The starting design is a 66-residue helical minibinder that lies against a largely helical surface of its target, an Abi family protein from Enterobacterales.

The target sequence, which may be a single domain of the protein: MTTTTQKKIYQKRPEDISFLINKLRERGLIIKEHKAAEHALTFIGYYRLRGYFYPFYIMDEQRIPQPIEPKNFVEGTTLEDVLQLYEFDRKLRLIILEQIQKVEIALRTCLSEHMCGKYGAHWFMNLSVLSNDYHYENFFGQINEAKETFIEHYKKKYHTPKYPPSWMITETLSFGSWSKIYKSLLHVDQKAIAYKFNVKSYEVMASGHVLNS

The starting binder: MTLEEFLEEFQEENPEFFPFFFGSELSPEQAQDIFDAFSFLRDVFGPEAVTEFFNFVRERLKAIAS

Every structure here is modelled, and every verdict on binding is a prediction drawn from those models, not a measurement.

The binder's helix 2 sets F17 and F20 against target L92 and I96. Helix 3 runs past target L97 and I100 toward an aromatic patch formed by F175, Y182 and F197, while helix 4 covers target I95, I96 and Q99. Salt bridges join binder E25 to target R48 and binder D43 to target K183. This is our working design, and each mutant is compared with the working design of the moment.

## D36E and E48L

Would you expect D36E with E48L to loosen this binder's hold on the target? Yes, the predicted hold loosens greatly.

Binder D36, in helix 3, rests against target F175, and glutamate keeps its charge while reaching one carbon farther. Binder E48, in helix 4, has no consistent partner on the target, and leucine removes its charge. The mutant cannot be placed reliably on the target, so there are no new contacts to explain the loss or tell the swaps apart. We keep neither.

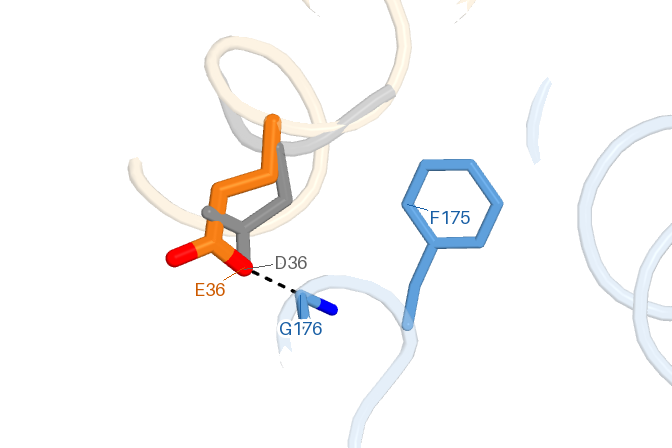
D36E beside target F175 and G176, with the old side chain in gray, the new one in orange and target residues in blue. Here and below, any dashes link polar atoms that lie close in one sampled model; the description keeps to bonds found in a majority of the models.

## F40R and R60Y

Is this binder improved by F40R and R60Y? It appears not; predicted binding worsens sharply.

Binder F40, in helix 3, nestles among target L107, F175, Y182 and F197, while R60, in helix 4, lies along target I95. After the swaps, no dependable binding arrangement emerges. Putting a charge into that hydrophobic cluster is a plausible cause, though R60Y may contribute. The working design stands.

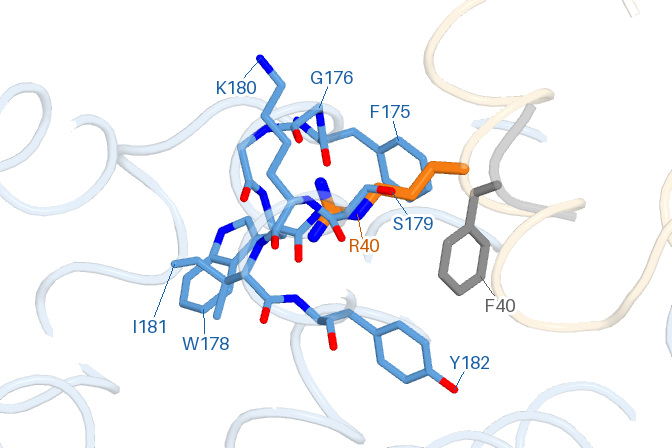
F40R, with the mutant laid onto the earlier design's pose, near target F175, S179 and Y182.

## E25V and F40Y

How would you categorise E25V with F40Y: affinity-enhancing, affinity-reducing or affinity-neutral? Strongly affinity-reducing, by prediction.

Valine cannot form the salt bridge that binder loop residue E25 makes with target R48. Tyrosine preserves the ring at binder position 40 but adds a hydroxyl, which may lack room or a hydrogen-bond partner in the target's aromatic patch. The mutant's placement is uncertain, and this pair alone cannot show which swap matters. Both are set aside.

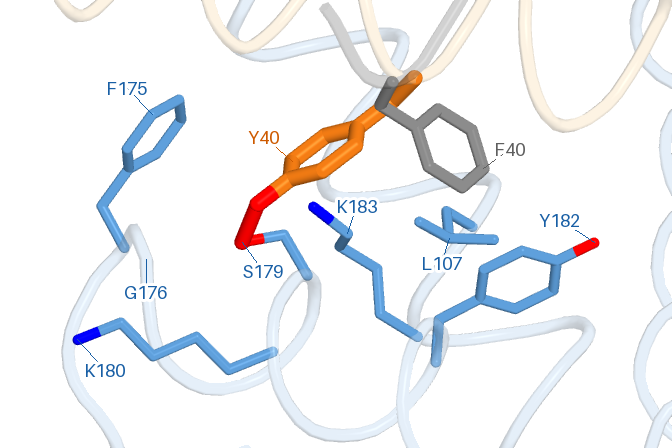
F40Y among target L107, F175, Y182 and K183.

## P19V and F22Y

Would you expect P19V and F22Y to loosen the hold? No, the modelled hold is about the same.

Both sit in helix 2. Binder P19 only grazes target D89, whereas valine meets Y52, L85 and D89. Binder F22 brushes target G51, and tyrosine there finds no lasting contact. Touching more of the target does not necessarily bring a net gain, and neither swap is carried forward.

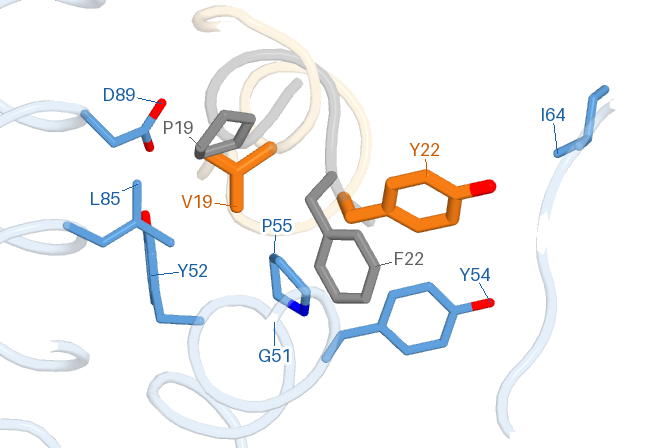
P19V and F22Y with target G51, Y52, L85 and D89.

## E25K and L41E

Do E25K and L41E improve the binder? It appears not; computed binding is far weaker.

Lysine at binder position 25 puts a positive charge where glutamate paired with target R48. In helix 3, an acid replaces the leucine that leans on target F197. Either charge repulsion or the cost of burying a carboxylate could explain why the mutant finds no convincing seat on the target. We leave both behind.

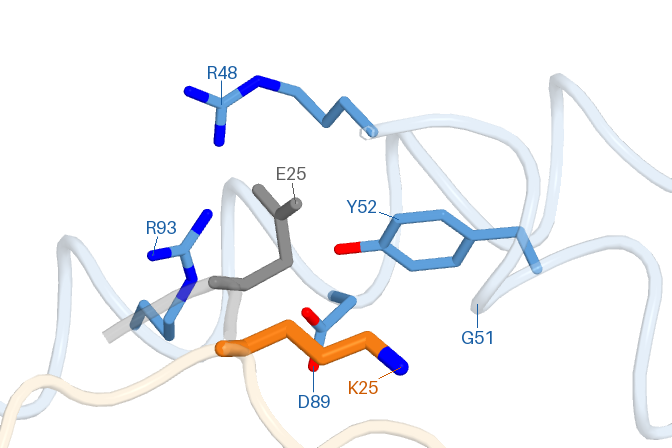
E25K near target R48, Y52, D89 and R93.

## F38R and L41R

Is F38R with L41R affinity-enhancing, affinity-reducing or affinity-neutral? It is predicted to be affinity-reducing, by a wide margin.

These helix 3 residues cover hydrophobic parts of the target, with binder F38 on I100 and binder L41 on F197. With two arginines there, the model yields no trustworthy complex. The likely problem is that their charged tips must give up water for little in return. The working design is unchanged.

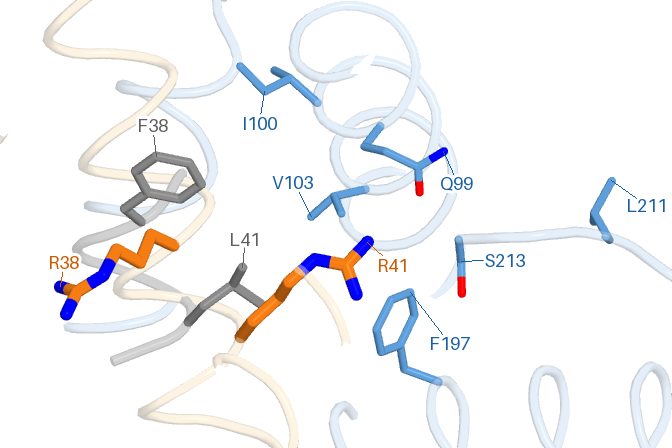
L41R and F38R facing target I100, V103, F197 and L211.

## F17P and F53V

Should F17P and F53V loosen the binder's grip? Yes, the predicted grip is much looser.

Binder F17, in helix 2, touches target L92, and F53, in helix 4, spans target I96, Q99 and I100. Proline removes a ring and can disturb a helix, while valine has much less reach than phenylalanine. Either could account for the mutant's lack of a well-defined position on the target. Both phenylalanines stay.

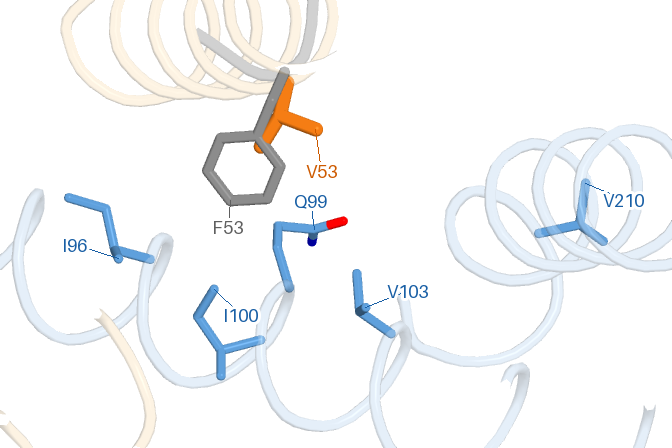
F53V opposite target I96, Q99 and I100.

## P19R and D33R

Is this binder improved by P19R and D33R? It appears so, and the predicted gain is large.

Where proline only skimmed target D89, binder R19 forms a salt bridge with it and also lies against L85. In helix 3, binder D33 sat close to target E104, acid beside acid, and arginine turns that pairing into a salt bridge. Elsewhere, binder I34 picks up target I100 and binder F45 reaches N198.

Matching the target's acids with positive charges probably drives the gain, although we cannot divide the credit between the swaps. This mutant becomes the working design.

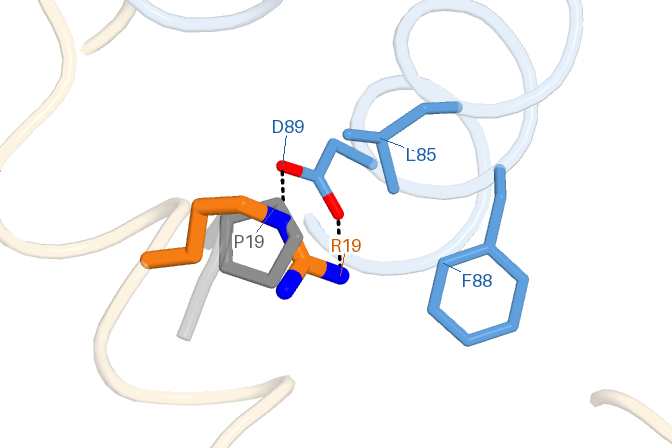
P19R beside target L85, F88 and D89.

## E16G and V57T

Where do E16G and V57T belong: enhancing, reducing or neutral? Together they are computed to be roughly affinity-neutral.

Binder E16, in helix 2, has only a glancing contact with target F88, which glycine gives up. In helix 4, threonine resembles valine in shape, keeps target I95 and I96, and adds L92. The binder also shifts. Its R19 and F20 gain backbone hydrogen bonds with target R93, and R19 meets Y52, while its F17, F45 and F53 lose target L92, A194 and I100 respectively. Gains and losses seem to cancel, and we adopt neither swap.

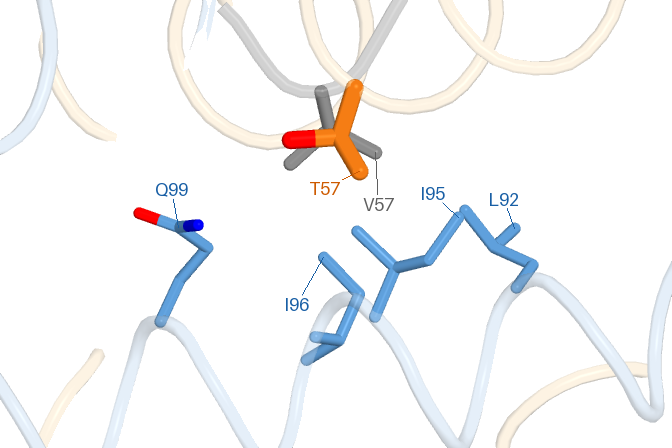
V57T against target L92, I95, I96 and Q99.

## Q30F and V44E

Would you expect Q30F and V44E to loosen the hold? Yes, it loosens in the prediction.

Both helix 3 positions keep their partners: binder F30 still touches target L97, and E44 stays on target Y182, even adding a hydrogen bond. Helix 2, however, trades contacts. Binder F20 gains target F88 and F21 gains L92, but F20 loses R93, and R19 loses both L85 and its salt bridge to D89. Those losses, or the cost of an acid beside the aromatic patch, may outweigh the new bond. Both swaps are dropped.

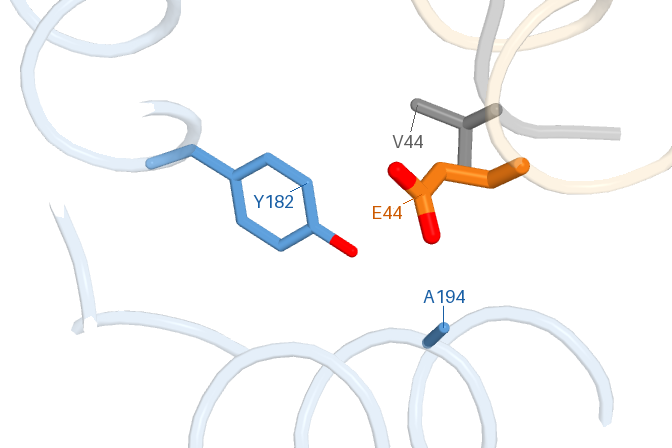
V44E next to target Y182 and A194.

## R19Y and D36I

Do R19Y and D36I make a better binder? It appears not; modelled binding worsens.

Tyrosine at binder position 19 lies against target P55 and L85 but gives up the salt bridge with D89. Isoleucine at position 36 keeps target F175 and adds G176, while binder I34 and F45 slip away from target I100 and N198. The result fits a useful role for the positive charge at 19, though D36I may share the blame. We retain R19 and D36.

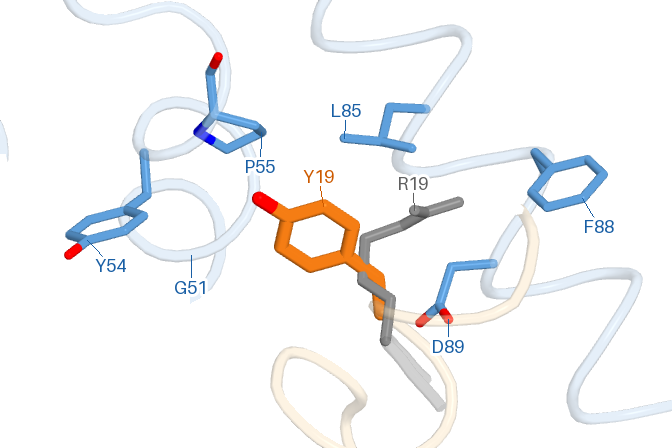
R19Y near target P55, L85, F88 and D89.

## F20Y and I34L

Would you class F20Y with I34L as affinity-enhancing, affinity-reducing or affinity-neutral? Affinity-reducing, with a large predicted loss.

Binder F20 lies across target L92, R93 and I96, whereas tyrosine contacts L85 instead. Binder I34, in helix 3, spans target I96, L97 and I100, and leucine keeps only I100. Binder F54 picks up I96, apparently without making up the difference. An added hydroxyl and a moved branch look modest, but this hydrophobic stretch seems to demand a close fit. Neither swap is kept.

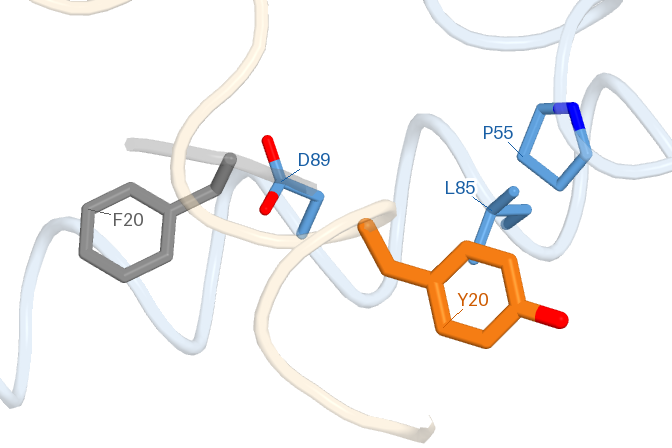
F20Y, with the old binder laid onto the new pose, near target P55, L85 and D89.

## E25V and A37V

Would you expect E25V and A37V to loosen this binder's hold? No, they are predicted to tighten it.

In the working design, binder E25 forms salt bridges with target R48 and R93. Valine surrenders both and only brushes Y52, D89 and R93. In helix 3, binder A37 touches just target I100, while valine reaches I100, V103, E104 and F175. Its extra methyl groups plausibly fill spare room, though that swap is not tested alone.

Both valines enter the working design. E25V also accompanied F40Y, so suspicion for that earlier loss now leans toward the tyrosine, bearing in mind that the surrounding sequence differs.

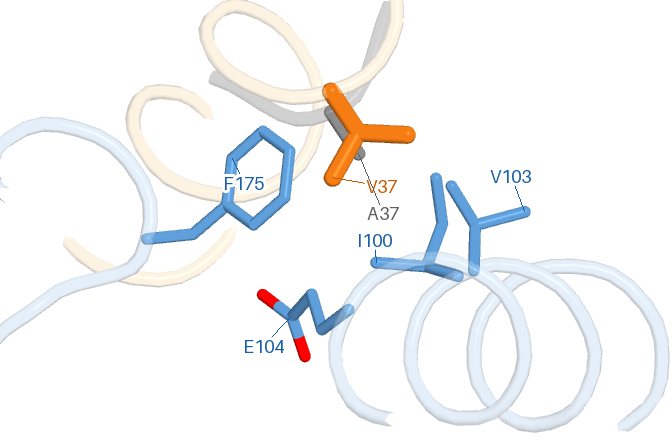
A37V among target I100, V103, E104 and F175.

## F22D and D43E

Is the binder improved by F22D and D43E? It appears not; binding is predicted to weaken.

Neither phenylalanine nor aspartate at binder position 22 holds a stable contact with the target, and E43, in helix 3, preserves the salt bridge to target K183. Elsewhere, binder L26 gains target R93, while binder F20 loses D89 and F21 loses I96. Contacts at the swapped positions do not explain the result, though aspartate might unsettle helix 2. We keep the working design.

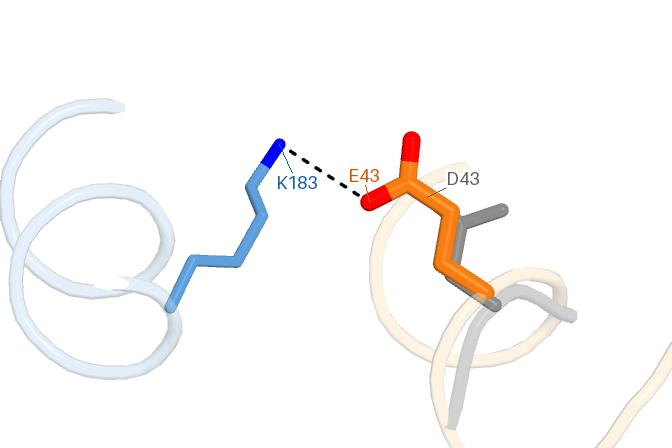
D43E beside target K183.

## E52D and F56I

How would you categorise E52D with F56I: enhancing, reducing or neutral? Affinity-reducing, according to the model.

Both are in helix 4. Binder F56 reaches target Q99, V204 and M205, and isoleucine retains only M205. Position 52 exchanges faint contacts with target S207 and G208 for an equally faint one with Y202. Binder L26 again gains target R93, and F20 loses D89. Losing the broad ring is the likelier cause, but the swaps are not separated. Neither is adopted.

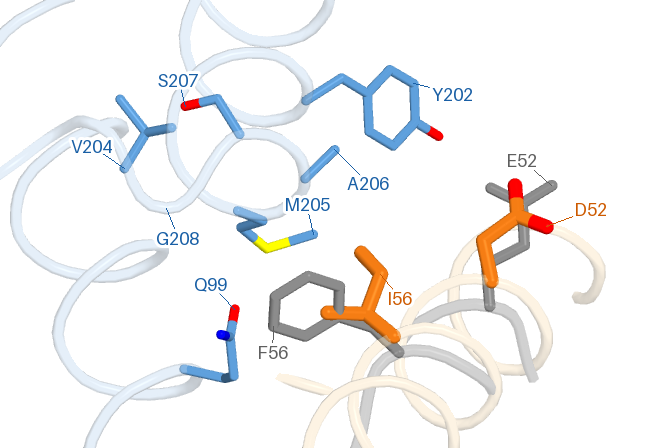
F56I and E52D near target Q99, Y202, V204, M205, S207 and G208.

## The resulting design

The best design overall carries P19R, E25V, D33R and A37V. It is predicted to bind far better than the start, and its interface is modelled with confidence.

Its sequence: MTLEEFLEEFQEENPEFFRFFFGSVLSPEQAQRIFDVFSFLRDVFGPEAVTEFFNFVRERLKAIAS

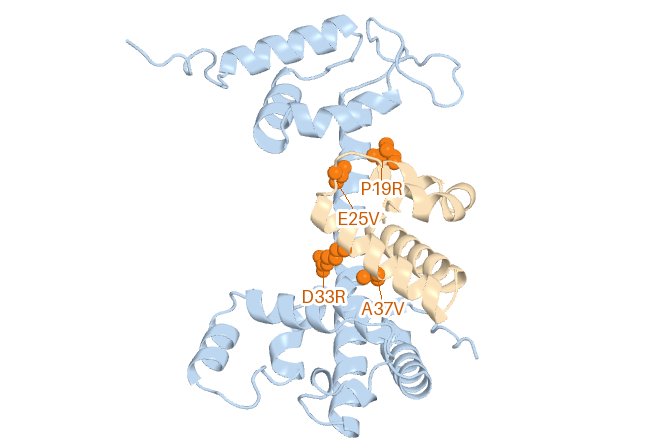
The whole final complex, with the target in pale blue, the binder in pale orange and the side chains that differ from the start as orange spheres.

## What does this target want from a binder?

The predictions favor close hydrophobic cover over target L92, I95, I96, L97 and I100, supplied chiefly by binder F17, F20, I34, F38, F53, V57 and L61. They also favor nonpolar residues at binder positions 40, 41 and 44 against the target's aromatic patch, with phenylalanine at 40. A small branched side chain appears to suit position 37, and a broad ring suits position 56.

Around that core, they favor complementary charges: binder arginines at 19 and 33 facing target D89 and E104, with binder D43 remaining paired to K183. The salt bridges from binder position 25 appear dispensable, at least alongside V37.

Because the swaps come in pairs, the cautions about single positions are inferences. The predictions argue against putting charges at binder positions 38, 40, 41 or 44, removing the rings at 17, 53 or 56, and adding hydroxyls to F20 or F40. Even swaps as mild as I34L and D36E appear in mutants with large predicted losses, so check the fit of a side chain as carefully as its chemistry.